A minibinder for the cupin domain of a Chaetothyriales protein

The surface that this binder covered had two neighboring parts. One was a short helical stretch near the target's amino terminus, where an isoleucine and a tyrosine lay among lysines. The other was a face of strands and loops, where phenylalanines and a leucine sat beside acidic residues. The target was an (S)-ureidoglycine aminohydrolase cupin domain-containing protein from Chaetothyriales, and the binder was a helical miniprotein of 89 residues. Every structure and binding outcome here came from computation, not from measurement.

The target sequence was: MPVQHASKIAQYKVPNLPEAGPNVFFGDVLGNKRLTGSYFLLEGPDPSTPPKYPYDESGVLVKGELSIEDETGQKVHLTAGDVFFISEGSTVTFSTPKFALAYKTSNRAHSKL

The starting binder was: SKEGRRKILHLIDVMLRIAKKYKDKSKSTKYIYEFLQELREDIVENPELDNKHKEIVEALENFAKYLIKAANPTGEEVAEIKEAYRAAQ

Computed backbone of the complex, before any changes:
Amino acid sequence: MPVQHASKIAQYKVPNLPEAGPNVFFGDVLGNKRLTGSYFLLEGPDPSTPPKYPYDESGVLVKGELSIEDETGQKVHLTAGDVFFISEGSTVTFSTPKFALAYKTSNRAHSKL
Amino acid sequence: SKEGRRKILHLIDVMLRIAKKYKDKSKSTKYIYEFLQELREDIVENPELDNKHKEIVEALENFAKYLIKAANPTGEEVAEIKEAYRAAQ
């Protein structure tokens, strides 16, 4: 379909990502072979450190607050509406005192295509 | 529908009351309490979501399972959640 959409209720149906831990939720919601949109939800206070990024990723924080620390020690703090970019090859740690919900777009194939 | 919306909000309110009771027992229960309030606010503030009844009920089933696991409420409290869930379906 030329245009894809998901209702905001999808924010509340993000599946657990078990390999990342019980407090990490992640799932693809729309996209194609080149670009995928997904929701990321982190339950605080335990942080999440994914593997080294195999793609570029842009995102926006939708709800809550999120801190991102990269391998250089730079740490940024985001609130709802703030945007971020994570380059391929980066190692980052996500953290939040309560919860963080972000929408992310990555240059990779949608898992269900 | 208006009746479906009322049943969904009732289920959320049952779960919020129970999550609030147990929120200091575990981090996950506190998170559920806070994040479920966001869902309630979205439903209240966005009337168009009345057309998404099935999707909301699916989300609430997942919240209910997580809450029961995280808070380990009494058998009566579990039955209360399940009864409200069945009514909202």

The binder met the target mainly through its second and third helices. Helix 2 ran from the region of target Glu43 and Phe99 toward target Tyr12, while helix 3 lay along target Ile9, Tyr12 and Lys13. Each candidate was made from the best design so far, which I will call the template, and was compared with it.

The first candidate carried Glu55Met, in helix 3, where the glutamate had rested against target Ile9. With this mutation, the binder was predicted to attach far less firmly. No reliable binding arrangement emerged, so there were no new contacts to inspect. Methionine might seem a natural partner for isoleucine, but the polar end of the glutamate may have mattered more.

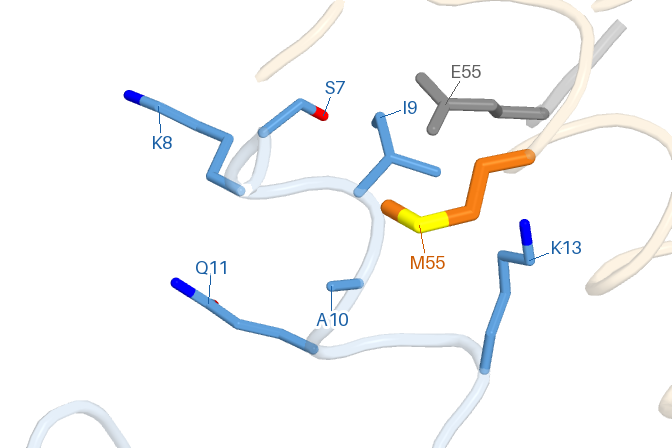
Glu55Met is shown on the template's pose, with the old side chain gray, the new one orange, and target residues including Ser7, Ile9 and Lys13 blue. In every panel, a dashed line is a polar contact in that particular model; only those that persist from model to model count as bonds in the text.

The next candidate combined Leu39Asn and Lys52Met. In helix 2, the leucine had lain against target Tyr12 and hydrogen bonded to it through the binder's backbone; in helix 3, the lysine had touched target Ser7. The pair was expected to lower affinity sharply, and the binder could not be placed with confidence. A small polar residue probably covered the tyrosine poorly, although the two mutations were not separated.

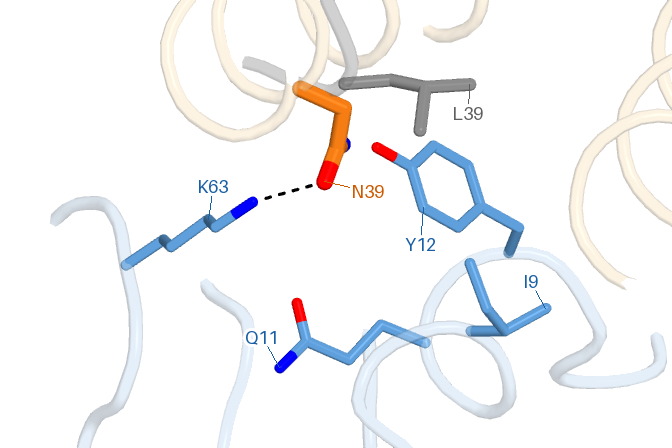
Leu39Asn is shown with target Ile9, Gln11, Tyr12 and Lys63.

Leu39Phe changed that same leucine beside target Tyr12, this time alone. The variant's affinity was estimated to be higher than the template's, and it became the new template. Phe39 kept the packing against Tyr12, though not the backbone hydrogen bond. Binder Asp42 now reached target Lys8 and binder Lys52 reached target Ile9, while binder Glu38 stopped packing against Tyr12. The larger nonpolar ring plausibly made a better partner for the tyrosine.

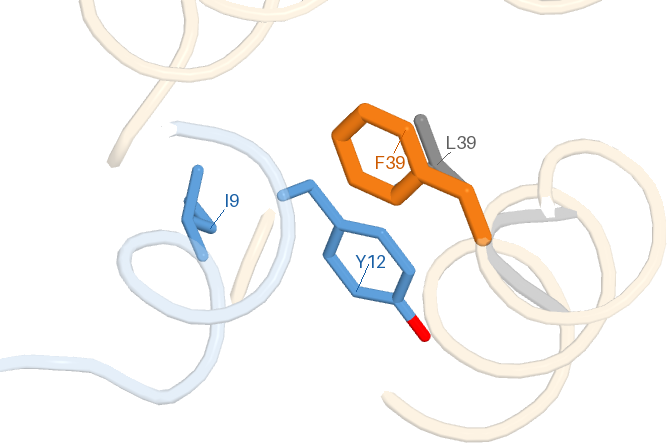
Leu39Phe is shown with target Ile9 and Tyr12.

Glu38Tyr altered the neighboring position, where the glutamate had touched target Lys63 and Phe99 and its backbone had hydrogen bonded to target Tyr12. Carrying it, the binder was predicted to hold much less firmly. The tyrosine kept only the Phe99 contact, and earlier in helix 2 the binder lost contacts with target Leu41, Glu43 and Pro45. A rigid ring here may have disturbed the seating of the helix.

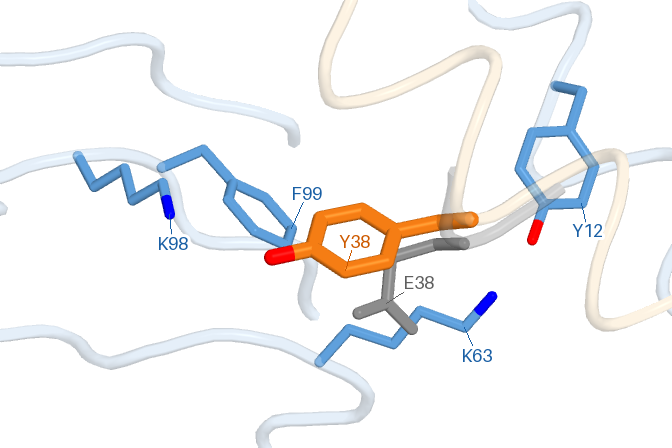
Glu38Tyr is shown with target Tyr12, Lys63, Lys98 and Phe99.

One turn back along the helix, Glu34Arg replaced a glutamate that had leaned on target Lys98 and Phe99. This mutation was expected to lower affinity greatly. Arg34 formed a salt bridge with target Glu43, but the binder shifted: its Tyr31 left target Leu41 for Pro22 and Asn23, and its Ser28 lost a hydrogen bond to Glu43. Apparently the salt bridge alone did not pay for the rearrangement.

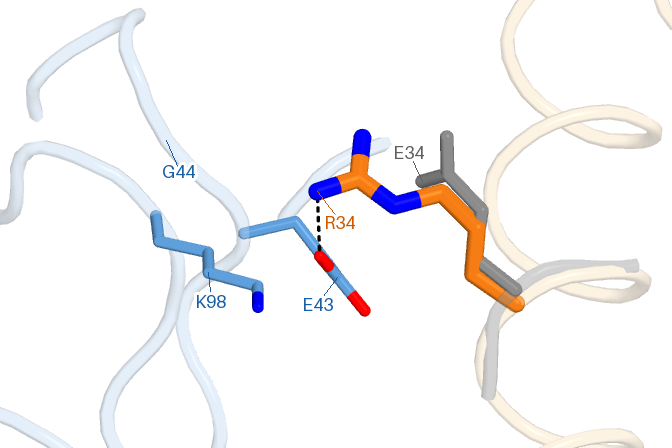
Glu34Arg is shown with target Glu43, Gly44 and Lys98, the old binder laid onto the new pose.

Tyr31Asp changed a helix 2 residue whose ring had lain across target Leu41, Glu43 and Phe99. The estimated affinity fell far below the template's. Of those partners, the aspartate retained only Glu43, which put two negative charges close together. That repulsion and the missing ring were the likely costs.

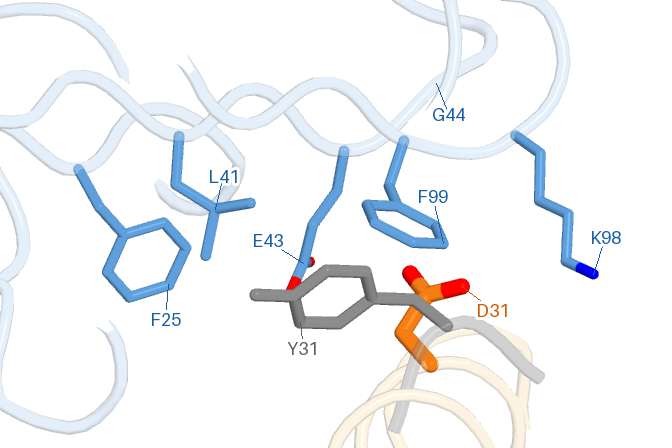
Tyr31Asp is shown among target Phe25, Leu41, Glu43 and Phe99.

Phe39Tyr added a hydroxyl to the binder ring that sat against target Tyr12. With it, the binder was predicted to attach far more weakly, and no dependable pose was found. Perhaps the hydroxyl had no room or no hydrogen bonding partner. A preference for a wholly nonpolar side chain would also fit the earlier asparagine result.

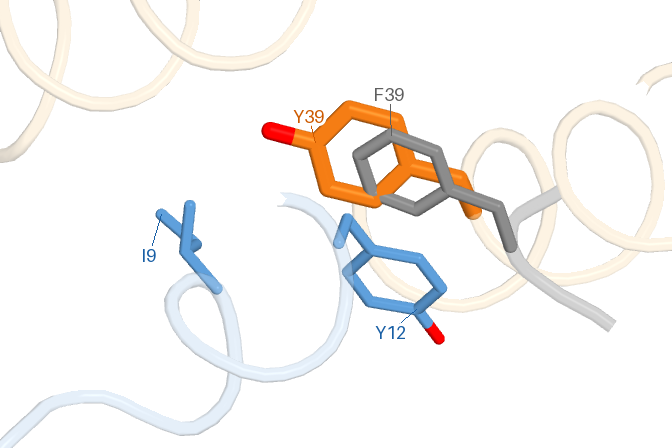
Phe39Tyr is shown beside target Ile9 and Tyr12.

Ser28Arg and Phe35Arg came together in helix 2. The serine had hydrogen bonded to target Glu43, and the phenylalanine had nestled among target Tyr12, Leu41 and Phe99. The pair was expected to reduce affinity. Arg28 touched target Pro22 and formed a salt bridge with Glu43. Arg35 touched Tyr12 and bonded to the backbone of target Gln11, but lay near the positive charge of target Lys63. That repulsion may have contributed, as may binder Tyr31 losing Leu41 and Phe99, but neither mutation could be blamed individually.

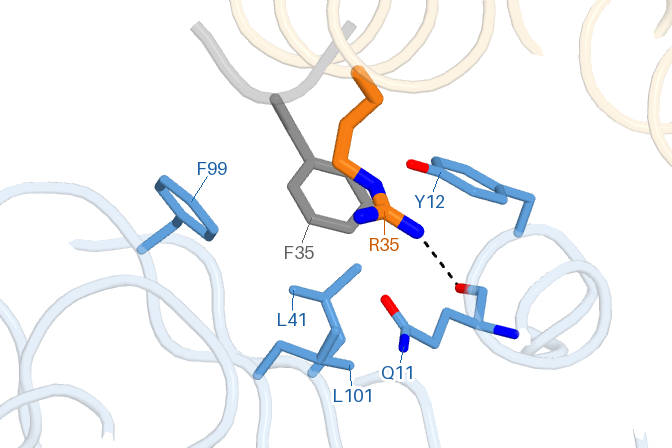
Phe35Arg is shown with target Gln11, Tyr12, Leu41 and Phe99.

Ala59Gly changed a helix 3 alanine that had touched target Tyr12 and Lys13. This variant's affinity was estimated to be much lower than the template's, and its placement on the target was uncertain. Glycine lacks the methyl group and tends to destabilize helices, and either effect could have been responsible.

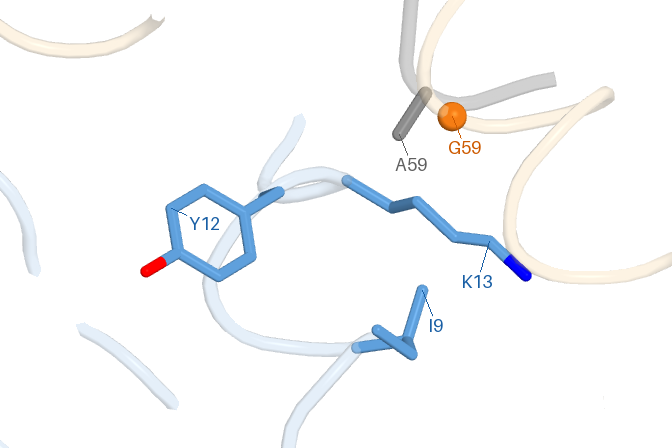
Ala59Gly is shown with target Ile9, Tyr12 and Lys13.

Another candidate paired Glu34Arg with Phe35Arg. In the template, the glutamate still touched target Lys98 and Phe99, and the phenylalanine touched target Tyr12, Leu41 and Phe99. Carrying both mutations, the binder was predicted to attach more firmly, and they joined Phe39 in the new template. Arg34 formed a salt bridge with target Glu43 and touched Phe99. Arg35 lay along target Phe25 and Leu41 and hydrogen bonded to the backbone of target Gln11. Binder Lys27 and Tyr31 moved onto target Pro22.

Recall that each arginine had already appeared in a candidate that fared worse. Here Arg34 seemed to favor a shifted pose in which Arg35 could use both its hydrocarbon stem and its polar tip, without crowding target Lys63. Phe35Arg was never tried alone, so the gain belonged to the combination.

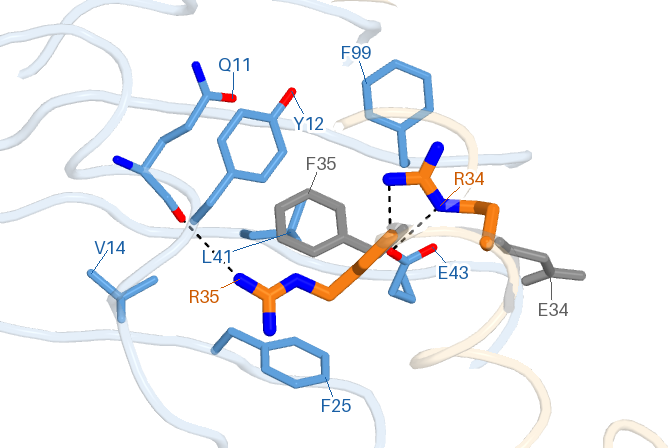
Glu34Arg and Phe35Arg are shown with target Gln11, Phe25, Leu41, Glu43 and Phe99, the old binder laid onto the new pose.

Tyr31Leu and Arg34Phe were then made together. The tyrosine had by now spread over target Pro22, Asn23, Phe25 and Glu43, while the arginine paired with Glu43 and touched target Phe99. These mutations were expected to lower affinity. Leu31 touched Glu43 and Phe99, Phe34 touched only Phe99, and binder Arg35 lost target Phe25. The nonpolar replacements probably could not make up for the salt bridge and the tyrosine's broad reach, though their separate effects remained unknown.

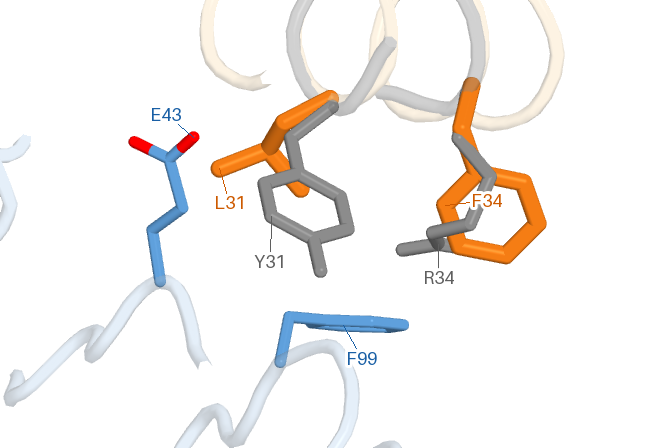
Tyr31Leu and Arg34Phe are shown with target Glu43 and Phe99, the old binder laid onto the new pose.

Ser28Arg was tried by itself, at a serine that now only grazed target Pro22. The variant's affinity was estimated to be lower than the template's. Arg28 settled against Pro22 and hydrogen bonded to target Asn16. Other contacts appeared too, although binder Arg34 lost target Phe99. The contacts did not readily explain the decline.

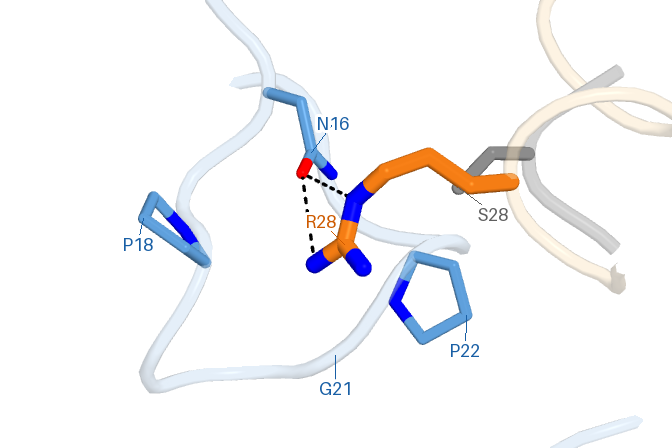
Ser28Arg is shown with target Asn16, Pro18, Gly21 and Pro22.

Glu38Arg reversed a charge in helix 2. In this template the glutamate had a salt bridge with target Lys63, and met target Tyr12 through both packing and a backbone hydrogen bond. With the mutation, the binder was predicted to hold more firmly, and this candidate became the template. Arg38 kept the backbone bond, lay against target Phe99 and formed a salt bridge with target Glu43. Binder Asp42 took over the pairing with Lys63, and binder Arg34 traded Phe99 for a hydrogen bond to the backbone of target Gly44. Unlike the earlier tyrosine, arginine presumably had the flexibility and charge to reach Glu43 without unseating the helix.

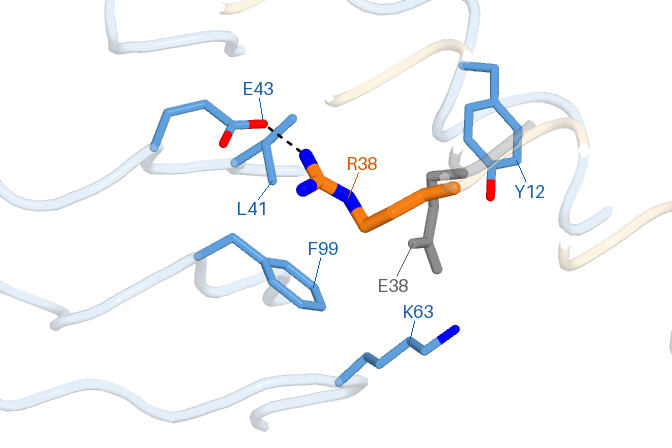
Glu38Arg is shown with target Tyr12, Glu43, Lys63 and Phe99.

Ser28Arg was next combined with Glu41Lys, also in helix 2. The serine had just brushed target Pro22, and the glutamate had made no lasting contact with the target. The pair was expected to leave affinity about the same, so the template stayed. Arg28 again reached target Asn16 and Pro22, while binder Lys41 found no steady partner, which suggested that its charge mattered little.

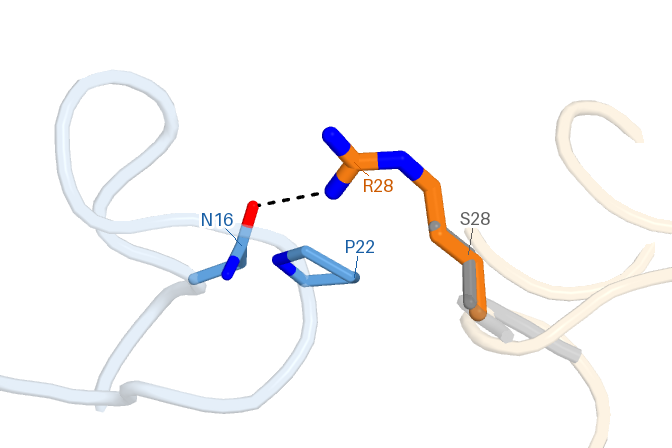
Ser28Arg is shown with target Asn16 and Pro22.

Ser28Arg was also made alone on this template, from the same light contact with target Pro22. Its affinity was estimated to be close to the template's, and it was not kept. The arginine once more bonded to target Asn16 and rested on Pro22, so Glu41Lys had apparently not been hiding a benefit. These contacts may have merely offset the cost of ordering a long side chain.

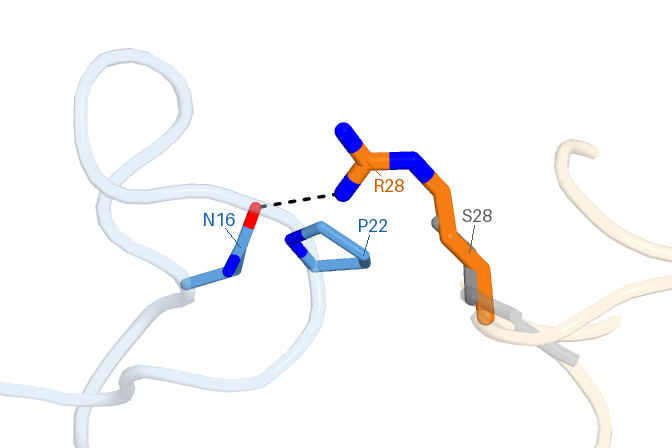
Ser28Arg is shown beside target Asn16 and Pro22.

Lys52Leu came with Tyr85Leu. The lysine in helix 3 had skimmed target Ser7 and Ile9, and the tyrosine in helix 4 had no persistent target contact. Carrying both, the binder was predicted to attach with about equal firmness, and the template stood. Leu52 packed against Ser7 and Ile9, while Leu85 stayed out of the interface. Binder Arg35 and Asn46 lost their hydrogen bonds to target Gln11 and Lys8, respectively, which may have cancelled any gain from packing.

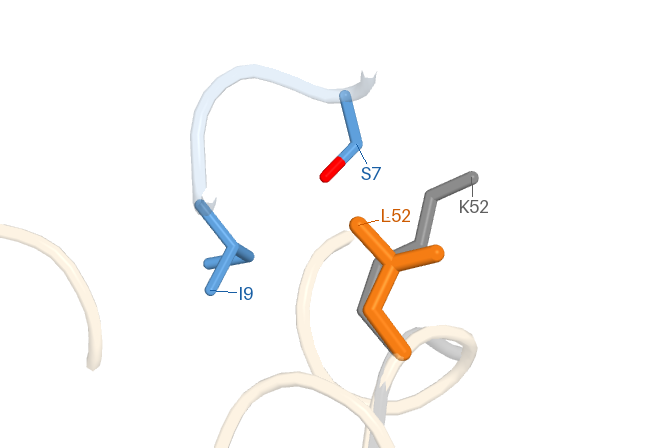
Lys52Leu is shown with target Ser7 and Ile9.

The best design overall therefore carried Glu34Arg, Phe35Arg, Glu38Arg and Leu39Phe. It was predicted to bind far better than the starting binder, and its interface was modelled with confidence.

Its sequence was: SKEGRRKILHLIDVMLRIAKKYKDKSKSTKYIYRRLQRFREDIVENPELDNKHKEIVEALENFAKYLIKAANPTGEEVAEIKEAYRAAQ

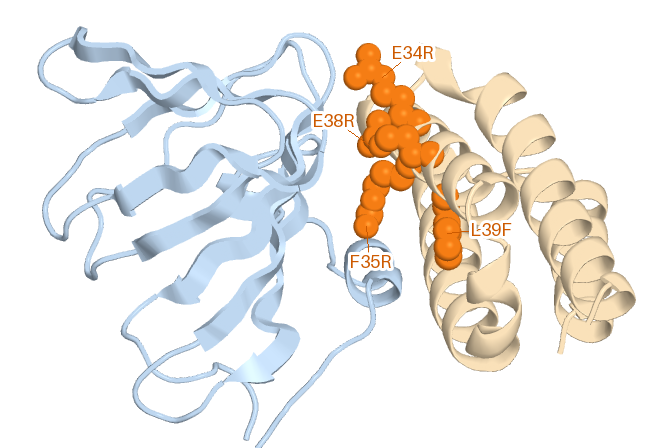
The whole final complex is shown with the target pale blue, the binder pale orange, and the side chains that differ from the start as orange spheres.

So what did this target want? The predictions favored a helix 2 with arginines at binder positions 34 and 38 converging on target Glu43, and another at 35 lying over target Phe25 and Leu41 while bonding to the target backbone at Gln11 and Val14. Those at 34 and 35 helped when introduced as a pair. On either side, the predictions favored a broad aromatic tyrosine at binder position 31 and a nonpolar phenylalanine at 39, the latter against target Ile9 and Tyr12. Binder Asp42, never varied, linked target Tyr12 and Lys63. In helix 3, they favored keeping Glu55 beside target Ser7 and Ile9, and Ala59 against target Lys13.

The predictions argued against an acid at binder position 31, tyrosine at 38, polar groups at 39, methionine at 55 and glycine at 59. Extra contacts from positions 28 and 52, toward the ends of the interface, brought no predicted gain in affinity.